The surface this minibinder covers is a patch of β-strands and adjoining loops on a cyanovirin-N domain-containing protein from leotiomyceta. The binder, 94 residues long, lies against it with its third and fourth helices. All structures and changes in binding described here come from computation, not experiment.

Target sequence: MYASKIVASLGLFLGLATATVNVGKDSAGDTVAWIGGESECTNVFIAGNGANPCGINFTLNNGVTFQLVGCGGAGLSLDNGDGSFNSNCQFGEQNLQCGIQQQWSCF

Starting binder: SDAEELARIAERLEEAESPEEQRRLIRELLEVLERMEVSEEAEEAYQLHESLKISLERHAENWRNYDEQNRQGFIAWVRRKLAEFFEALERAAQ

Predicted starting complex, target first:
Amino acid sequence: MYASKIVASLGLFLGLATATVNVGKDSAGDTVAWIGGESECTNVFIAGNGANPCGINFTLNNGVTFQLVGCGGAGLSLDNGDGSFNSNCQFGEQNLQCGIQQQWSCF
Amino acid sequence: SDAEELARIAERLEEAESPEEQRRLIRELLEVLERMEVSEEAEEAYQLHESLKISLERHAENWRNYDEQNRQGFIAWVRRKLAEFFEALERAAQ
């Protein structure tokens, strides 16, 4: 139930829908994430430039916690904060606003 | 003002050398942000305020487990996000 107060409670839908999680780099090379469909300028920090971003819990603006898995391997995936599998990530680079380069979309 | 207090704490955070002092200052930033009221109608400032509170709380919880590179990266990220937040507040006040 981390949807904005605008809503008739997106929490009623969270058990049925999967939110896209986008992952990329900011202008300093940090690994950051944001909710797909929302502004990448509202990203959250995962790990600093050069640090391994996998295994670090991060929480998005909808209040849901995740961690990345598979850094440095053949593909990236997203686990829920409890360590269970959430989704696979698709690689795709795109330069966005606020100095962000999207690199992955997990859905 | 709360904004001046945030700026002073952020300056001390960038100067701090020990992880324990850094964690304390991160929690001080969070405390100031938690008592600030940002209108939902100032959408940009509201969302930056939320992102800052969420990230400060999450990373303070795990602060001792990070290596120094990751700690310095987060400190720099906080400085940038606070600057964006202050700019968004300024726009909303116009």

The target's strands present V44, F45, T59 and the acidic D26 and D30, while its loops supply E38, T42, N43 and N61. Below, residues belong to the binder unless marked as the target's. Each variant is built on and compared with the reference, the best design so far.

What does I54Q+S55N, in helix 3, do to the starting design? It is predicted to strengthen binding. S55 only grazes target V44 and F45, whereas the longer N55 rests on the valine and hydrogen-bonds to the backbone of target N43 and F45. Q54 gives up isoleucine's contact with target T59 but adds a hydrogen bond to target N61. The binder shifts, costing Q47 and S51 their hydrogen bonds, though the new amides seem to outweigh that loss. Both swaps enter the reference.

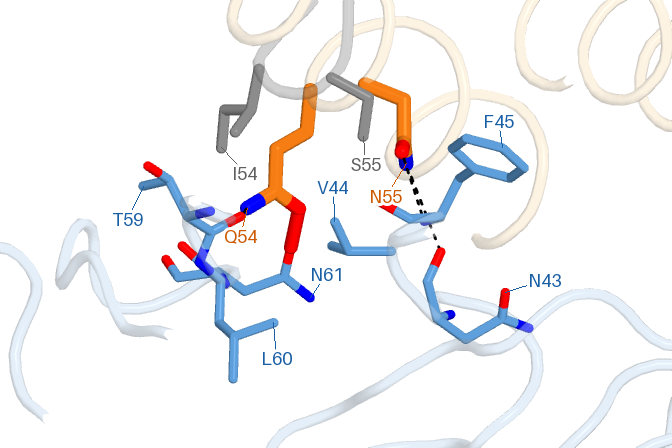
I54Q+S55N beside target N43, V44, F45 and N61, with old side chains gray, new ones orange and target residues blue. Each close-up shows one of several predicted models, with close polar atoms joined by dashes; only those that persist from model to model count as bonds in the text.

How does L48G+Q54L+N55Y, all in helix 3, compare? Predicted binding is far weaker, and no reliable pose emerges. L48 has no steady contact to lose, but leucine and tyrosine remove the amides that bond to target N61 and the target backbone. Glycine may also loosen the helix.

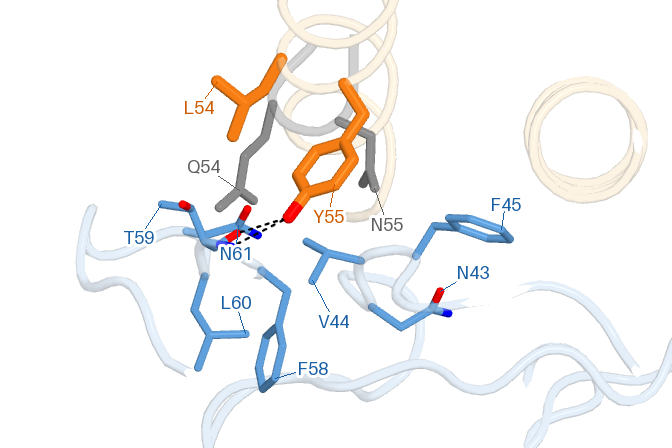
N55Y and Q54L near target N43, F45 and N61.

What follows from R58Q+W77M+R80H? The trio is predicted to weaken binding greatly. In the reference, R58 of helix 3 lies on target T59, while in helix 4 W77 covers target F45 and R80 forms a salt bridge with target D30. The variant cannot be placed with confidence, so which change hurts is unclear.

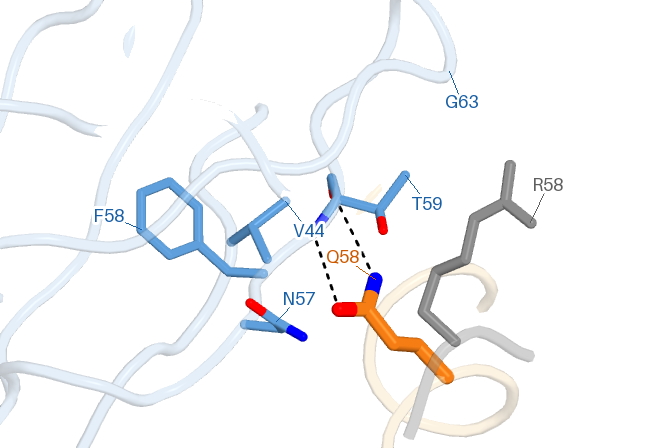
R58Q with target N57, F58 and T59.

How does helix 3 take E50R+H59W? Modelled binding falls sharply. Position 50 goes from no steady contact to brushing target N61. W59 still sits against target F45 but lacks histidine's hydrogen bond to that residue's backbone. The missing bond is a plausible cause, although neither swap is isolated.

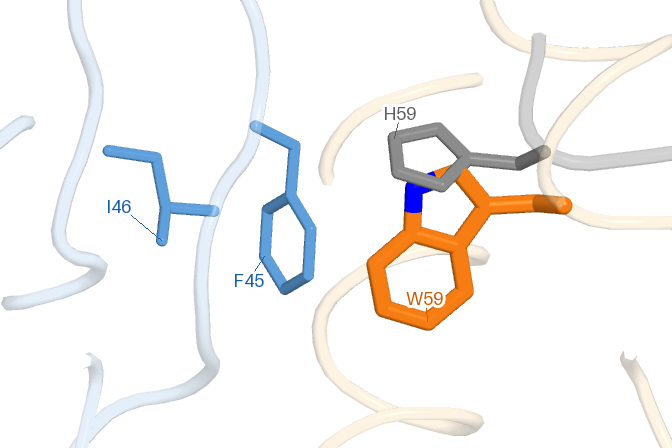
H59W beside target F45 and I46.

What is the effect of Q54A+F74I? The pair is predicted to weaken binding severely, leaving the pose uncertain. Alanine cannot make the hydrogen bond from Q54 to target N61, and in helix 4 a branched side chain replaces the ring that meets target F45. Either could account for the drop.

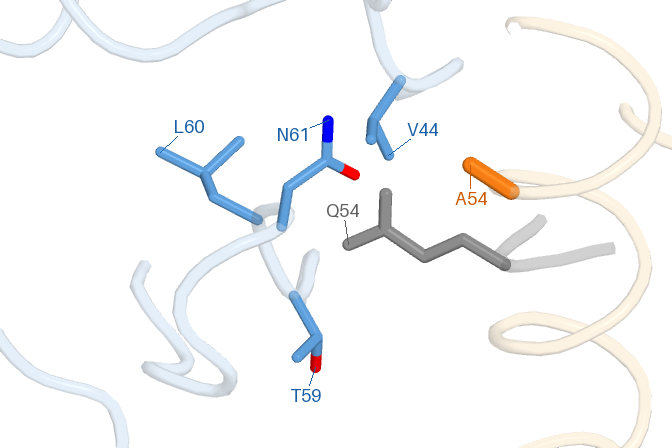
Q54A among target V44, T59, L60 and N61.

And F74Y+R80H, both in helix 4? Much weaker binding is expected, with no dependable pose. Tyrosine adds a hydroxyl to the ring touching target F45. Histidine, shorter than arginine and mostly neutral, probably cannot keep the salt bridge to target D30, though the hydroxyl may share the blame.

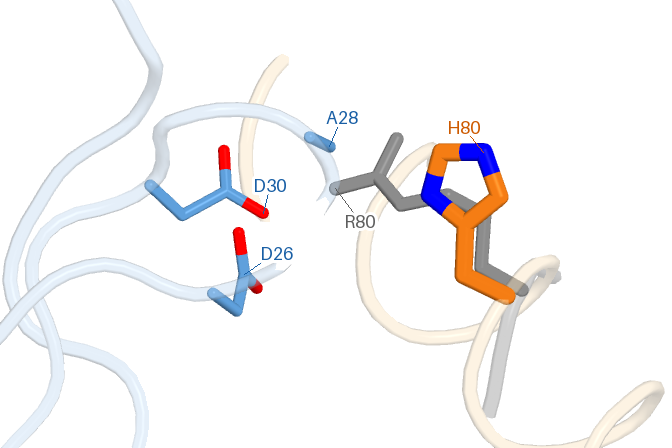
R80H near target D26, A28 and D30.

Where does Q47E+Q54I+N55S lead? It is predicted to weaken binding by a wide margin, and the binder's placement is unresolved. Q47, in helix 3, only skims target S39 and C41. The other swaps restore the starting residues, presumably surrendering the amide hydrogen bonds to target N43, F45 and N61.

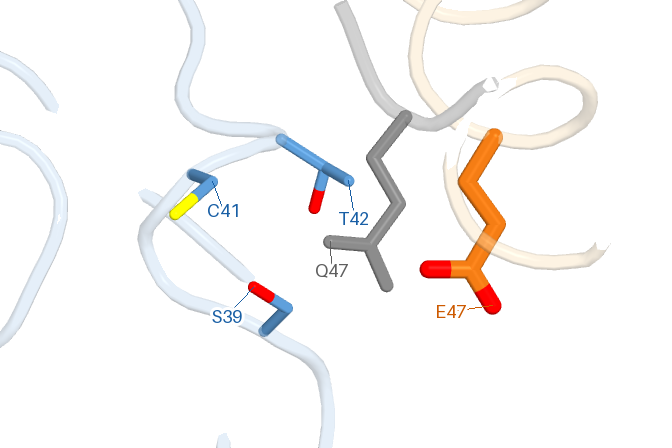
Q47E beside target S39, C41 and T42.

What about Q47D alone? Computed binding is again far weaker, with no trustworthy pose. Aspartate is shorter than glutamine and charged, but the faint contacts of Q47 with target S39 and C41 do not explain so large an effect.

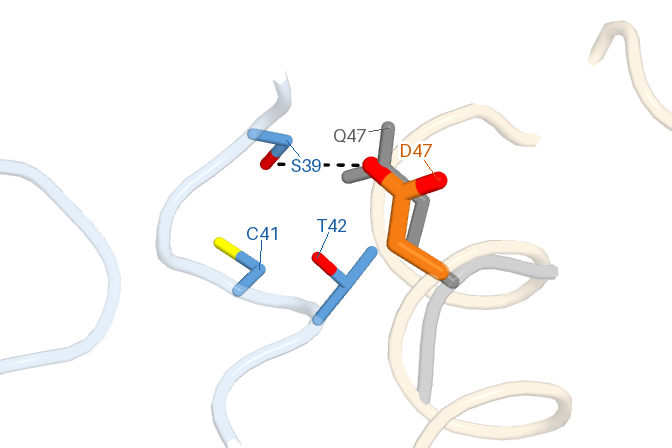
Q47D beside target S39, C41 and T42.

How does Q54A+W77Q fare? These swaps are predicted to weaken binding markedly, and no clear pose results. Alanine drops the amide that bonds to target N61, while glutamine puts a polar group where tryptophan lies on target F45. Both polar and hydrophobic contact may suffer.

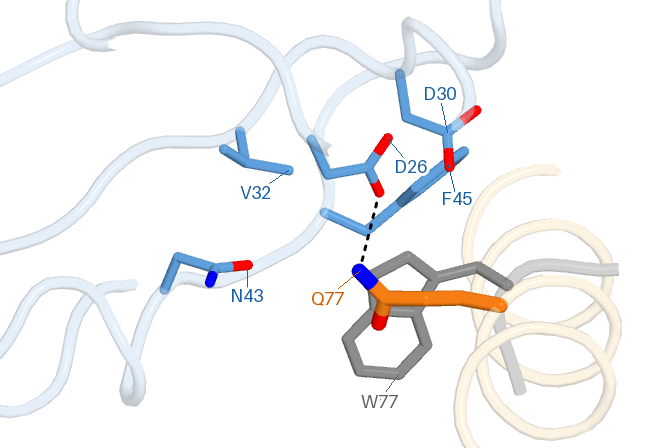
W77Q with target V32, N43 and F45.

What happens with E11Q+F74I? Predicted binding drops steeply, and the pose becomes unreliable. E11, in helix 1, has no steady contact with the target, so suspicion falls on losing the F74 ring against target F45. That fits the earlier F74I variant, although the swap never appears alone.

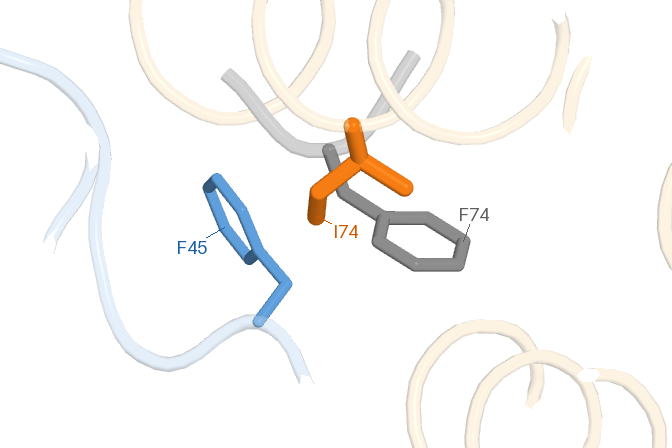
F74I next to target F45.

What does Q54Y+R58E bring? It is predicted to weaken binding substantially. Y54 still touches target N61, but without glutamine's hydrogen bond, and E58 lies on target T59 as arginine does. With the packing partners unchanged, the lost bond or the reversed charge may be responsible.

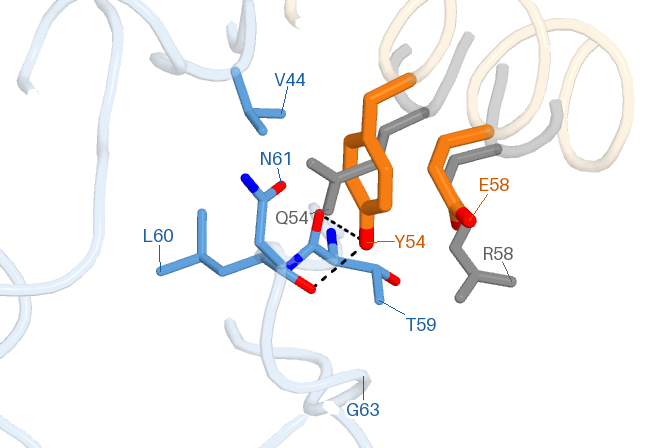
Q54Y+R58E near target T59, L60 and N61.

How does R58T+G73A change things? The combination is predicted to strengthen binding. Where R58 simply leans on target T59, T58 hydrogen-bonds to it and nestles against target N57 and F58. In helix 4, alanine's methyl turns a glancing contact with target F45 into packing, and may steady the helix too.

The pose shifts as well: Q69 and N70 gain hydrogen bonds to the backbone of target N49 and G48, and W77 to target N43. In exchange, N55 loses its bond to target N43, and Q54 and R80 lose some packing. Neither swap can take sole credit, and both join the reference.

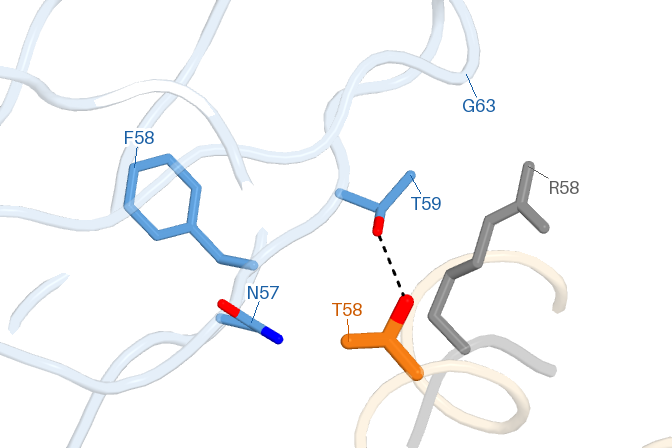
R58T with target N57, F58 and T59.

What comes of L30F+Q47D+E50R? Modelled binding strengthens, and all three swaps are carried forward. Position 30, in helix 2, has no steady target contact before or after, and D47 rests on target T42 just as Q47 now does. R50 hydrogen-bonds to the backbone of target N61, a residue E50 hardly reaches, and the S51 backbone gains a bond to the same asparagine. These bonds may explain the gain. Q47D and E50R both appear in earlier losing variants, so their effects probably depend on the pose and the accompanying swaps.

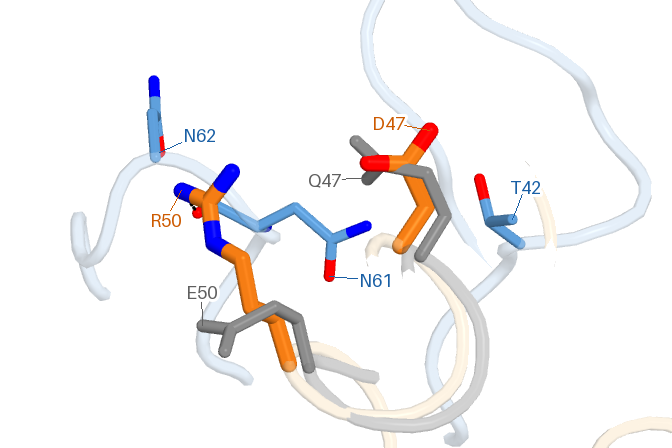
Q47D and E50R near target T42, N61 and N62.

What is the result of Y66F+K81R? Predicted binding is essentially unchanged, so the reference stays. In the loop, Y66 grazes target I56, whereas F66 settles on target F45, as does N70. In helix 4, R81 loses lysine's hydrogen bond to the backbone of target C41, and L48, S51 and T58 also shed contacts. Gains and losses appear to cancel.

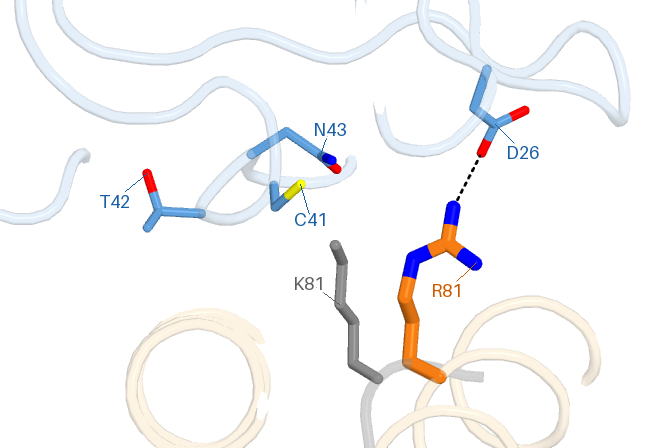
K81R with target D26, C41, T42 and N43.

How does the design respond to N55K+T58W+A73R? The set is predicted to weaken binding drastically. The binder adopts a different pose, with K55 at target T18, N86 and F107, W58 on target F107, and R73 at target S77, D79 and F85. The long side chains probably cannot fit where compact ones meet target V44, F45 and T59, and even a new salt bridge to target D79 does not compensate.

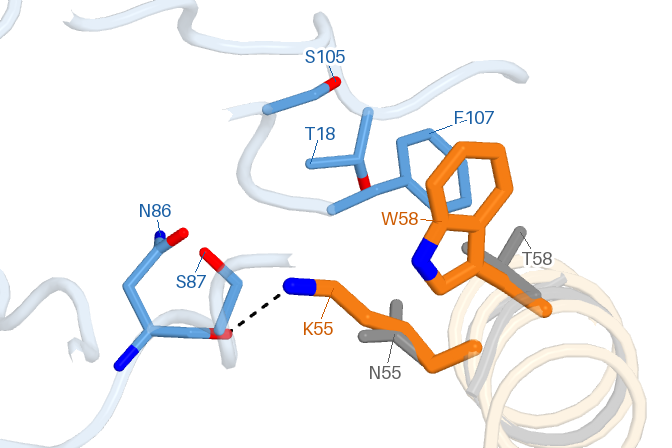
N55K and T58W near target T18, N86 and F107, with the old binder laid onto the variant's pose.

What does L48V+F74D do? Binding is expected to be far weaker. L48 lies on target T42, but V48 merely brushes target C41. D74 still meets target F45, though a carboxylate is likely a poor partner for that nonpolar ring. The hydrogen bonds from S51 to target N61 and from H59 to the target backbone also disappear.

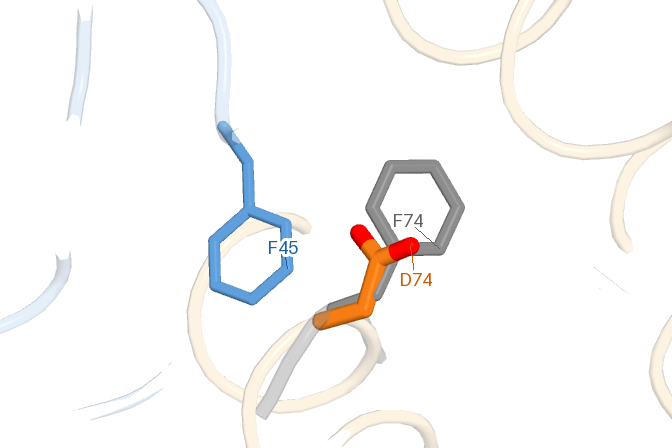
F74D next to target F45.

How does helix 4 take A73F+W77V? This variant is predicted to weaken binding heavily and has no credible pose. Both original residues touch target F45, and W77 also contacts target V44 and bonds to target N43. Phenylalanine may crowd a space suited to a methyl, while valine may be too short or too poor a helix former.

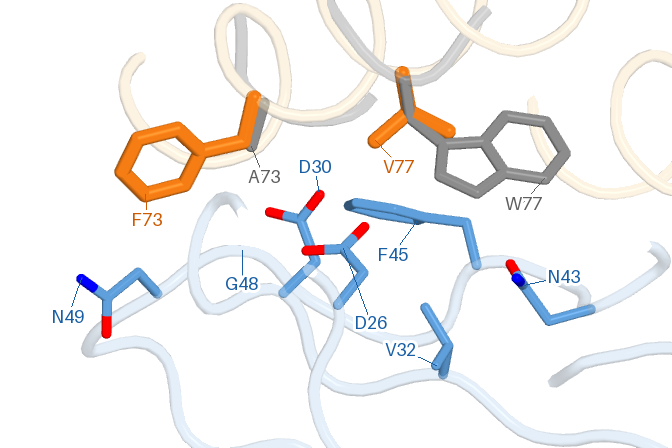
A73F+W77V near target N43, F45 and G48, with the variant laid onto the reference's pose.

And W77L by itself? It is predicted to strengthen binding and becomes the reference. Leucine keeps the contact with target F45 while giving up those with target N43 and V44. Elsewhere, R50 gains a salt bridge to target E38, and Q54 reaches target V44 and bonds to the backbone of target T59, although L48, S51 and T58 lose contacts. A smaller, helix-friendly hydrophobic residue may let the helices settle more favorably.

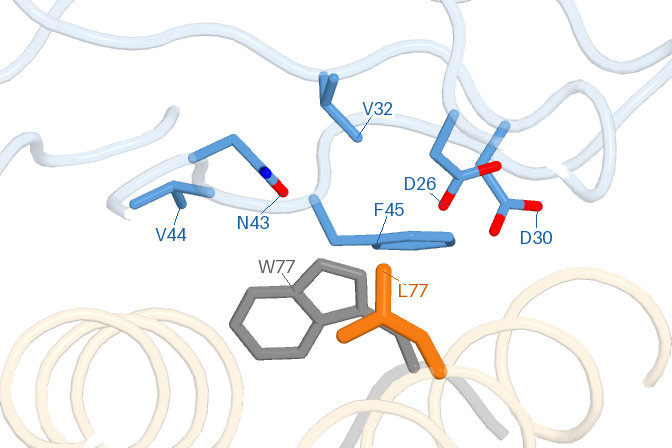
W77L with target N43, V44 and F45.

Where does R50E+T58V+H59Y, in helix 3, leave the design? Predicted binding weakens, and the swaps are not kept. E50 loses the salt bridge to target E38, whose charge it now shares. V58 lies against target V44, F58 and T59 but lacks the hydroxyl that bonds to the target backbone. Y59 loses histidine's packing and hydrogen bond at target F45. The added nonpolar contact apparently cannot repay these losses.

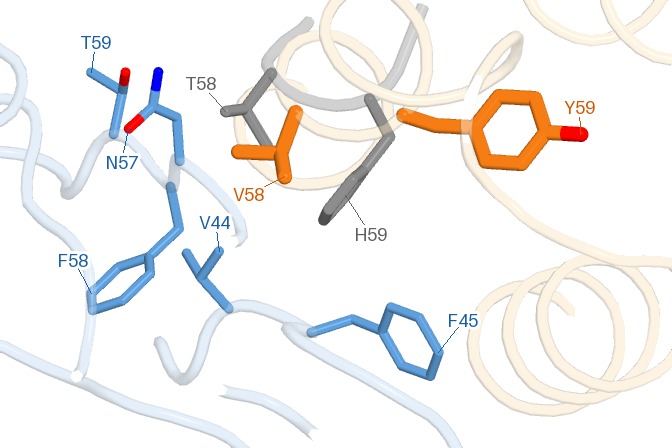
T58V and H59Y near target V44, F45, F58 and T59.

The best design overall carries L30F+Q47D+E50R+I54Q+S55N+R58T+G73A+W77L. It is predicted to bind far more strongly than the start, through a confidently modelled interface.

Its sequence: SDAEELARIAERLEEAESPEEQRRLIRELFEVLERMEVSEEAEEAYDLHRSLKQNLETHAENWRNYDEQNRQAFIALVRRKLAEFFEALERAAQ

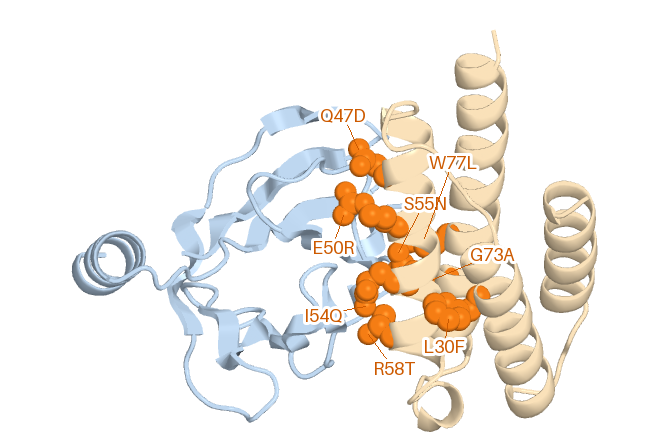
The final complex, with the target pale blue, the binder pale orange and side chains that differ from the start as orange spheres.

Against this target, the predictions favor a nonpolar cluster around target F45: a small A73, an aromatic F74 and a medium-sized L77. Only leucine's benefit is shown by a lone swap, so the other preferences are inferred from combinations. Along helix 3 they favor polar side chains that hydrogen-bond to the target's backbone, with Q54 and T58 reaching target T59, N55 reaching target N43 and F45, and H59 reaching target F45. Q69 and N70 do the same at target N49 and G48. Positive charge suits the acidic spots, pairing R50 with target E38 and R80 with target D26 and D30.

The predictions disfavor variants that remove the amides at 54 and 55, replace H59, F74 or R80, crowd 55, 58 and 73 with bulky side chains, or trade backbone hydrogen bonds for packing alone.